# Nanobody mutations at the interface with a ChsH2 C-terminal OB-fold protein

The target was a ChsH2 C-terminal OB-fold domain-containing protein from Bryobacterales.

Target sequence: MRSGVVYTETVVHLAPPAFAADAPYQVAIVTLEDGSRLTARIGGERVVIGDRVIETEPAADPPQFHKTL

Starting nanobody (numbered sequentially along the chain): QVQLVESGGGSVQAGGSLRLSCAASGYISSVIRFGWFRQAPGKEREGVAALNVQGGRTYYADSVKGRFTVSLDNAKNTVYLQMNSLKPEDTALYYCAAATLFSAEAFRAEKYSYWGQGTQVTVSA

Backbone model:
Amino acid sequence: MRSGVVYTETVVHLAPPAFAADAPYQVAIVTLEDGSRLTARIGGERVVIGDRVIETEPAADPPQFHKTL
Amino acid sequence: QVQLVESGGGSVQAGGSLRLSCAASGYISSVIRFGWFRQAPGKEREGVAALNVQGGRTYYADSVKGRFTVSLDNAKNTVYLQMNSLKPEDTALYYCAAATLFSAEAFRAEKYSYWGQGTQVTVSA
């Protein structure tokens, strides 16, 4: 389970078929604890740059993260 | 953990209205979509209405379009199902459900991780 900080974010309005039920949704670049970056879909409430996020279980491909409490 | 508690079920004559409520609590920050499902005796559970948290997009089964409305009160973390022009075939146990993972379709029950206990709706002719 990975955690990190939102580096950038945007809203996807036109989603691939596999994610069609949940558009529009946020996608973010997340800086992980080890300093590396990945692109993730954001579930739950919206995030802003600097928010802390954690990977949603079970792990997905592409990854899904959500705002921590 | 997300807890869901439905209320508002009851008996009504055909043509009547009911409003179901679903109070959500717990780790709701991970929820991306709320759904209403129903199951009548001897039938498979079916999706009725759903609402995405990010942007409020709604989905309805064809059999309820124009009669049912799903909504979310963010301040109360409560999802509603307004049911108008009720028919005897709407008689069922209605469940509130919450999804945390993205899906191709809004009514895939296996994508909903959290479920309420259900509330009975009975519509007499």

All structures and effects on binding described here were computed, not measured.

## The H66 flank and the A20–D22 helix

Trial 1 mutated Y to R at position 27 in CDR1, where the tyrosine lay against target H66 and hydrogen-bonded to it. Predicted affinity was essentially unchanged, and the starting design remained the incumbent. R27 only grazed H66, suggesting that the tyrosine's contact contributed little.

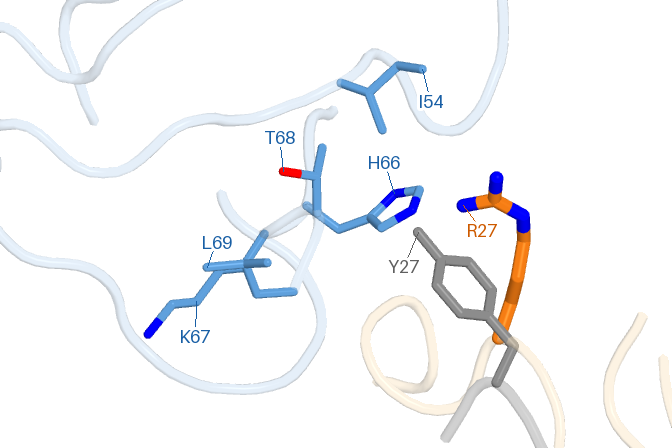
Y to R at binder position 27 near target H66, K67 and T68, with the old side chain gray, the new one orange and target residues blue. Here and below, any dashes link polar atoms that lie close in one sampled model; the text counts only contacts that most of the models share.

Trial 2 combined Y to L at position 27 with F to E at position 102. Binder Y27 contacted target H66, while F102, in CDR3, nestled among target F19, D22, Y25, R41, I42 and Q64. The pair was predicted to destabilize the complex greatly and was discarded. No reliable binding mode emerged. A carboxylate in a partly hydrophobic pocket beside target D22 was a plausible cause, although neither mutation was tested alone.

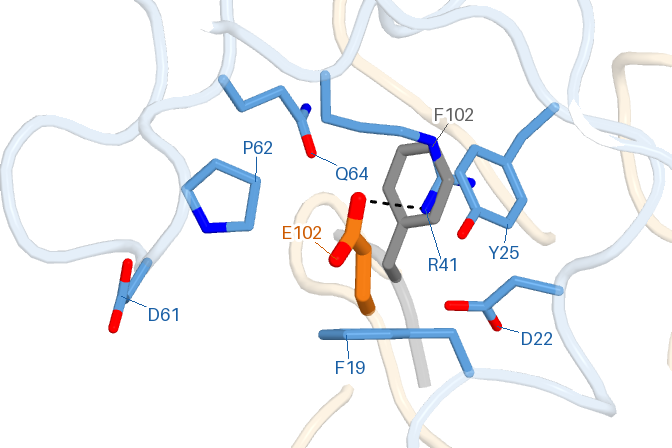
F to E at binder position 102, with target F19, D22, Y25, R41 and Q64.

Trial 3 changed Y to Q at position 59 in CDR2. The tyrosine rested on target A21 and hydrogen-bonded to its backbone. Predicted affinity was much higher, making this variant the incumbent. Q59 kept the hydrogen bond, and binder R57, S103 and A104 gained bonds to the target backbone at A20 or A21, although binder I32 lost contact with target D22. The slimmer side chain may have let the nanobody settle closer to the helix.

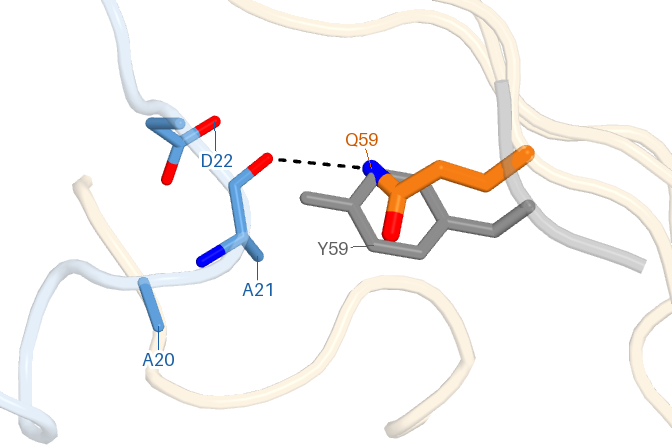
Y to Q at binder position 59, beside target A20, A21 and D22.

In trial 4, the mutation was T to R at position 100, a CDR3 residue whose backbone hydrogen-bonded to target Q64. Predicted stability hardly moved, and the incumbent stayed. R100 kept that bond, contacted target T56, bonded to its backbone and formed a salt bridge with target E57. Binder L101 shifted from target P58 to E57. The cost of desolvating and ordering the arginine may have offset its new interactions.

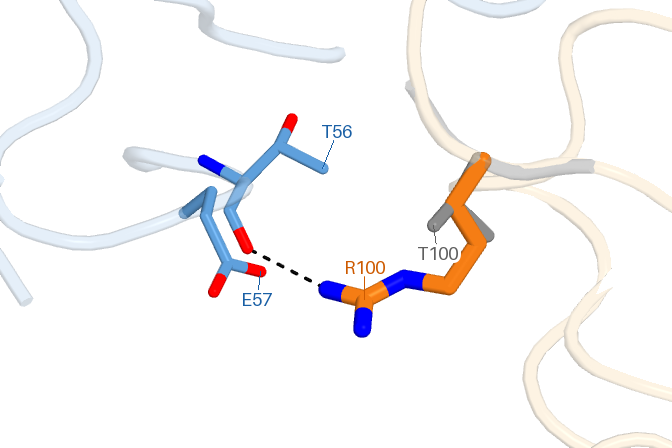
T to R at binder position 100, with target T56 and E57.

Trial 5 introduced S to Y at position 29 in CDR1, where the serine only brushed target G44, H66 and K67. The mutation was predicted to stabilize the complex and was carried forward. Y29 lay against target T68, so the larger side chain probably reached surface that serine could not cover.

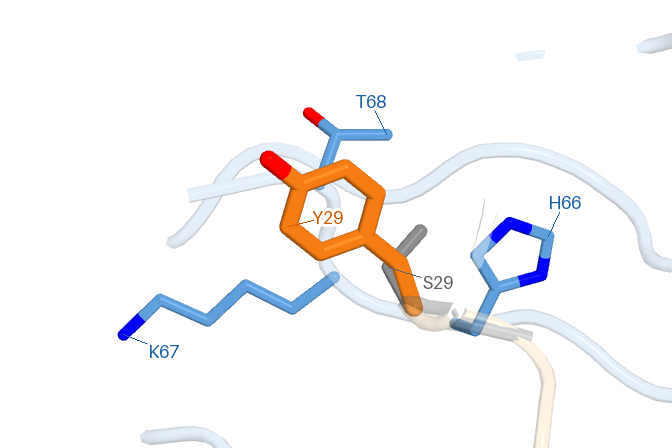
S to Y at binder position 29, near target H66, K67 and T68.

## CDR2 and the surface around R41–R46

Trial 6 tested N to Y at position 52, whose asparagine hydrogen-bonded to the backbone of target A21. The variant had much lower predicted affinity and was set aside. Y52 retained the bond and pressed against target A21 and D22, while binder F102 gained contact with target G43. However, binder R57 and Q59 lost their bonds to the target backbone at A20 and A21, respectively. The ring probably crowded its neighbors away from the helix.

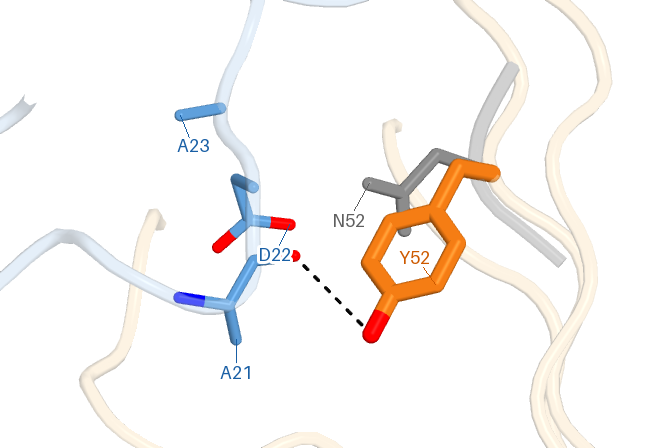
N to Y at binder position 52, with target A21, D22 and A23.

Trial 7 made the mutation Q to V at position 54. This CDR2 glutamine lay against target Y25 and R46 and hydrogen-bonded to the target backbone at Q26, I42 and G44. A large destabilization was predicted, so Q54 was retained. The variant could not be placed on the target with confidence. Valine is short and lacks an amide, and presumably left those backbone groups without a partner.

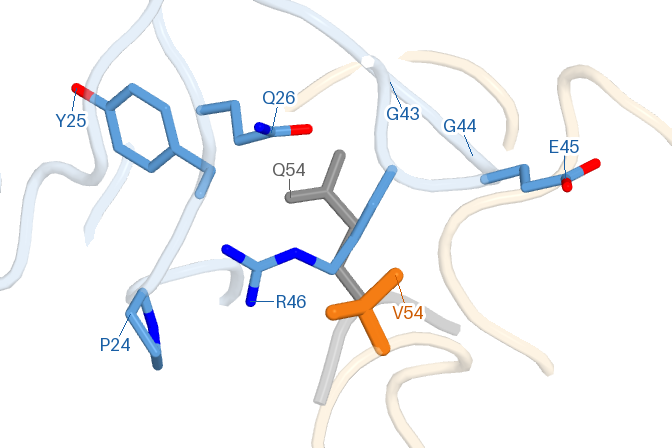
Q to V at binder position 54, with target Y25, Q26, G44 and R46.

Trial 8 changed F to S at position 102, replacing the ring seated between target F19, Y25, R41 and their neighbors. Predicted affinity was far lower than the incumbent's, and the mutation was dropped. S102 still touched target F19 and hydrogen-bonded to target D22 and R41, but no longer reached Y25, I42 or Q64. CDR1 also rearranged, with binder Y29 moving from target T68 to H66. The new polar bonds apparently could not compensate for an underfilled pocket.

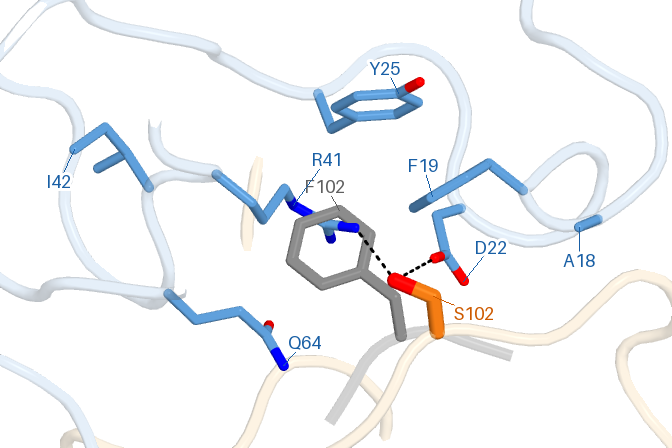
F to S at binder position 102, among target F19, D22, Y25, R41, I42 and Q64.

Trial 9 examined V to D at position 31, a CDR1 residue in only marginal contact with target G44. This was predicted to destabilize the complex severely and was not kept. The modelled placement was unreliable, and the valine's sparse contacts did not explain the size of the effect. Repulsion from nearby target E45 or an altered CDR1 conformation might have contributed.

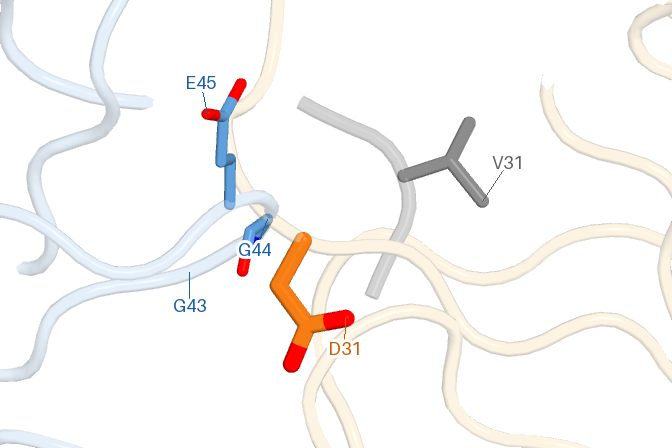
V to D at binder position 31, overlaid on the incumbent's pose, with target G43, G44 and E45.

## The T56–P58 loop and the helix contacts

Trial 10 paired T to R at position 100 with L to E at position 101. The backbone of binder T100 bonded to target Q64, and L101 leaned on target P58. Predicted affinity was higher, and the double mutant became the incumbent. R100 kept the Q64 bond and added one to the backbone of target E57, whereas E101 only skimmed target D22 and Q64.

The arginine alone had been neutral in an earlier background, so the gain may have required E101 or the combination. Glutamate was never tested alone, and its slight contacts offered no clear explanation.

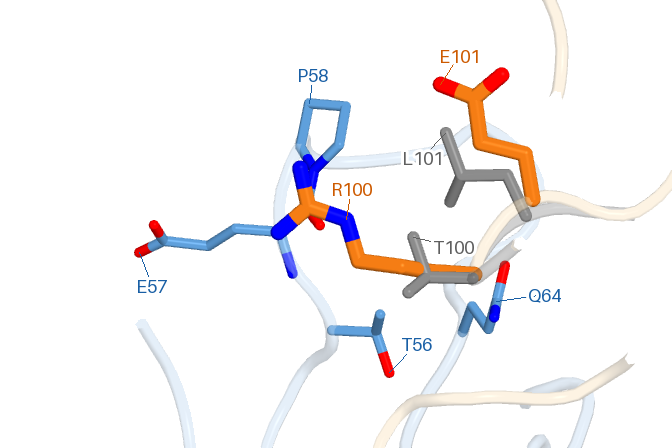
T to R at binder position 100 and L to E at position 101, with target T56, E57, P58 and Q64.

Trial 11 substituted R to F at position 57 in CDR2. The arginine hydrogen-bonded to the backbone of target A20, A21 and A23. The substitution lowered predicted affinity and was not adopted. F57 made only glancing contact with target P24, although binder I32 regained target D22 and the backbone of binder Q54 bonded to target R46. The loss probably arose because a phenyl ring cannot donate hydrogen bonds to backbone carbonyls.

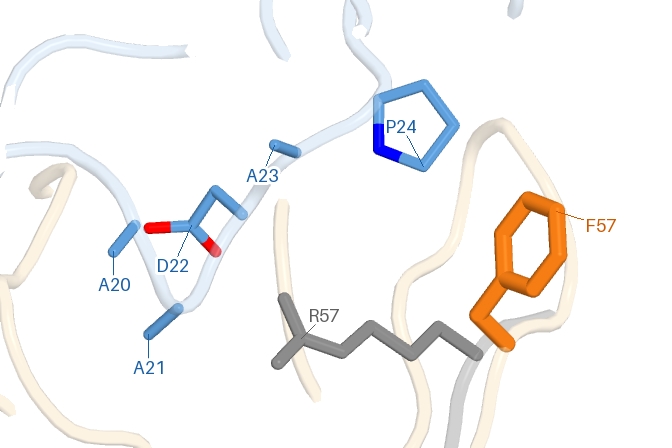
R to F at binder position 57, beside target A20 through P24.

In trial 12, R to Y at position 33 replaced the CDR1 residue that formed a salt bridge with target D22. The complex was predicted to be much less stable, and the incumbent stood. Y33 hydrogen-bonded to D22, but binder N52 and Q59 lost their bonds to target A21, and binder F102 exchanged target F19 for I42. The charge pair seemed to help position the surrounding contacts in a way that a neutral hydrogen bond could not.

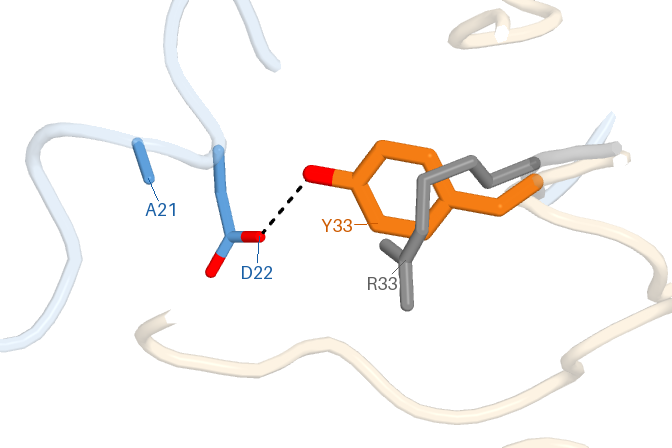
R to Y at binder position 33, with target A21 and D22.

Trial 13 mutated S to N at position 103. This CDR3 residue used its backbone to bond with the backbone of target A20 and A21, and with target D22. Predicted affinity came out lower, so serine was kept. N103 preserved the bonds to A21 and D22 but lost the one to A20. The larger side chain may have hindered the close approach of the two main chains.

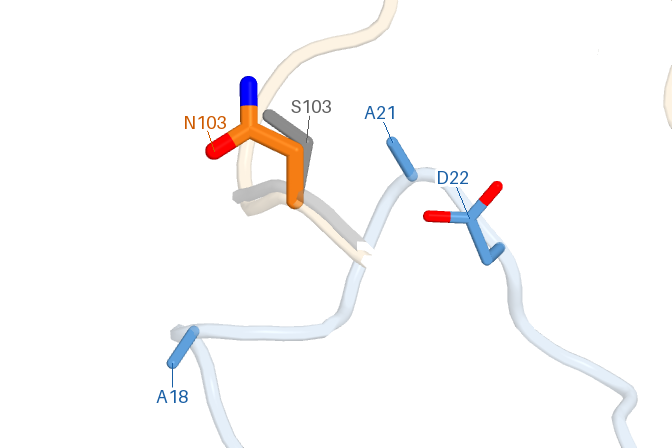
S to N at binder position 103, with target A18, A21 and D22.

Trial 14 combined I to V at position 32 with A to T at position 104. Binder I32 touched target G43, and A104 sat against target A18 with a hydrogen bond between their backbones. Together the mutations were predicted to destabilize the complex strongly, and neither was carried forward. Both new residues kept those contacts, and binder V31 gained a backbone bond to target G44. The contacts therefore did not account for the loss, which could not be assigned to either mutation.

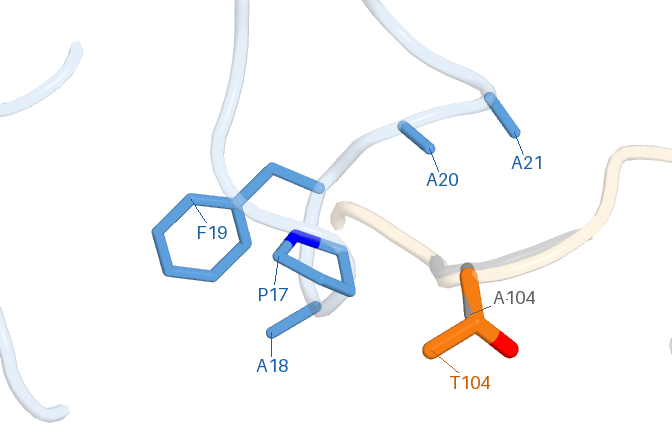
A to T at binder position 104, beside target P17 through A21.

## The F19–Y25 pocket and the C-terminal segment

Trial 15 tested F to I at position 102, where the incumbent's ring contacted target F19, D22, Y25, R41 and Q64. Much lower affinity was predicted, and the variant was discarded. It yielded no dependable model of the complex. Hydrophobicity alone appeared insufficient, perhaps because branched isoleucine lacks the reach and flat face of phenylalanine.

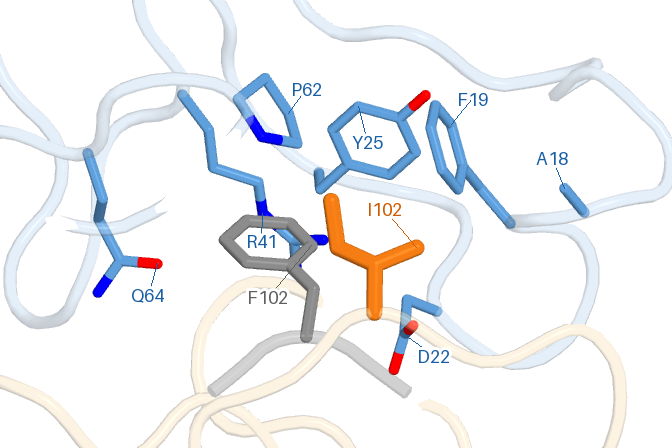
F to I at binder position 102, with target F19, D22, Y25, R41 and Q64.

Trial 16 changed Y to R at position 29, where the tyrosine lay against target T68. Predicted affinity stayed about level, leaving the incumbent in place. R29 contacted target T68 and L69 and formed a salt bridge with target E45, while binder Q54 gained contact with target Q26. Since both tyrosine and arginine reached T68, length may have mattered more here than aromaticity or charge.

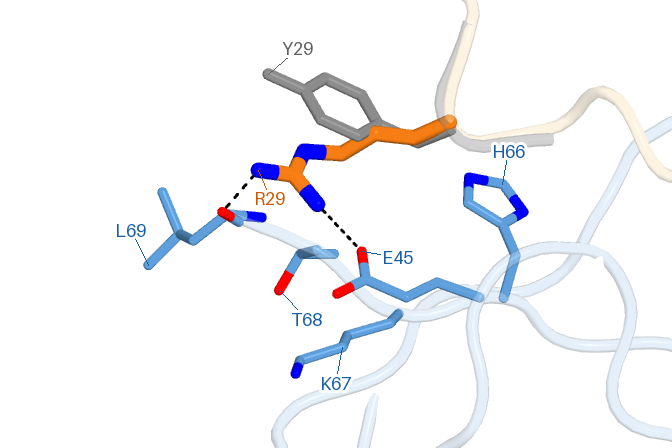
Y to R at binder position 29, with target E45, T68 and L69.

Trial 17 introduced F to Q at position 102, in the pocket lined by target F19, Y25 and R41. The mutation was predicted to destabilize the complex substantially and was rejected. Q102 touched target F19 and R41 and hydrogen-bonded to the latter, but lost D22, Y25 and Q64. Binder N52 gained a bond to the backbone of target D22. As with serine, polar contacts seemed a poor substitute for the ring.

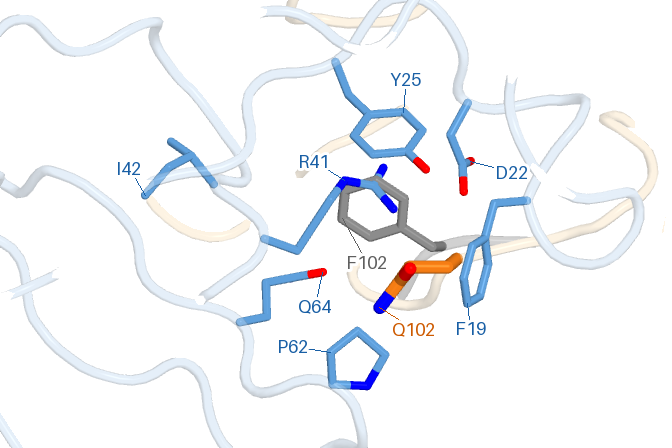
F to Q at binder position 102, among target F19, D22, Y25, R41 and Q64.

Trial 18 joined R to L at position 57 with F to L at position 102. Binder R57 bonded to the target backbone at A20, A21 and A23, and F102 occupied the pocket between target F19 and Y25. Predicted affinity was far lower, and the incumbent was retained. The binding mode was left uncertain. Either change could have contributed, as leucine offers neither arginine's hydrogen-bond donors nor an aromatic ring.

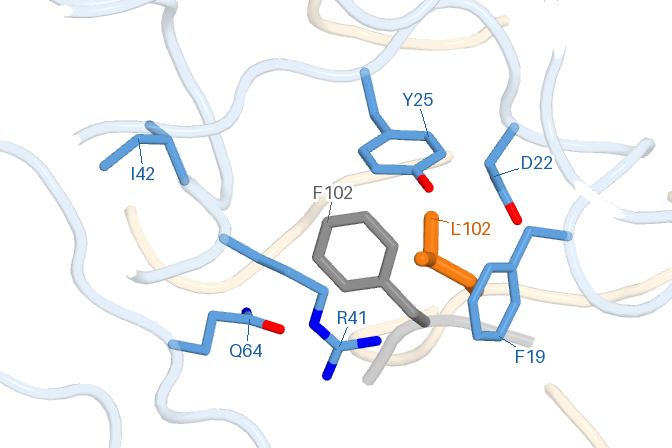
F to L at binder position 102, with target F19, D22, Y25, R41, I42 and Q64.

## The interface as a whole

The best design was the variant from trial 10. It carried S to Y at position 29, Y to Q at position 59, T to R at position 100 and L to E at position 101. Its predicted affinity was much higher than that of the starting nanobody, and its interface was modelled with confidence.

Final sequence: QVQLVESGGGSVQAGGSLRLSCAASGYIYSVIRFGWFRQAPGKEREGVAALNVQGGRTQYADSVKGRFTVSLDNAKNTVYLQMNSLKPEDTALYYCAAAREFSAEAFRAEKYSYWGQGTQVTVSA

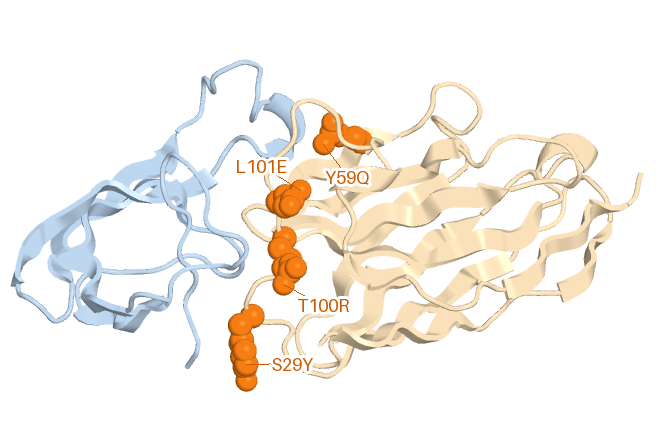
The whole final complex, with the target pale blue, the binder pale orange and side chains that differ from the start as orange spheres.

The predictions favored a binder that filled the target's F19–Y25–R41 pocket with an aromatic ring and satisfied the exposed backbone nearby. On the binder, this meant phenylalanine at 102, the glutamine amide at 54 for target Q26, I42 and G44, and arginine at 33 opposite target D22. The target's A20–D22 helix was best served by hydrogen-bond donors at binder positions 52, 57 and 59 (asparagine, arginine and glutamine), with a small serine at 103.

The periphery was more permissive. Tyrosine and arginine performed similarly at binder position 27, and also at 29, where both reached target T68. Arginine at 100 was favored when paired with glutamate at 101.

The predictions disfavored polar or aliphatic replacements for binder F102, valine at 54, aspartate at 31, and V32 combined with T104. They also argued against aromatic rings at binder positions 33, 52, 57 and 59, all of which faced the target's short helix.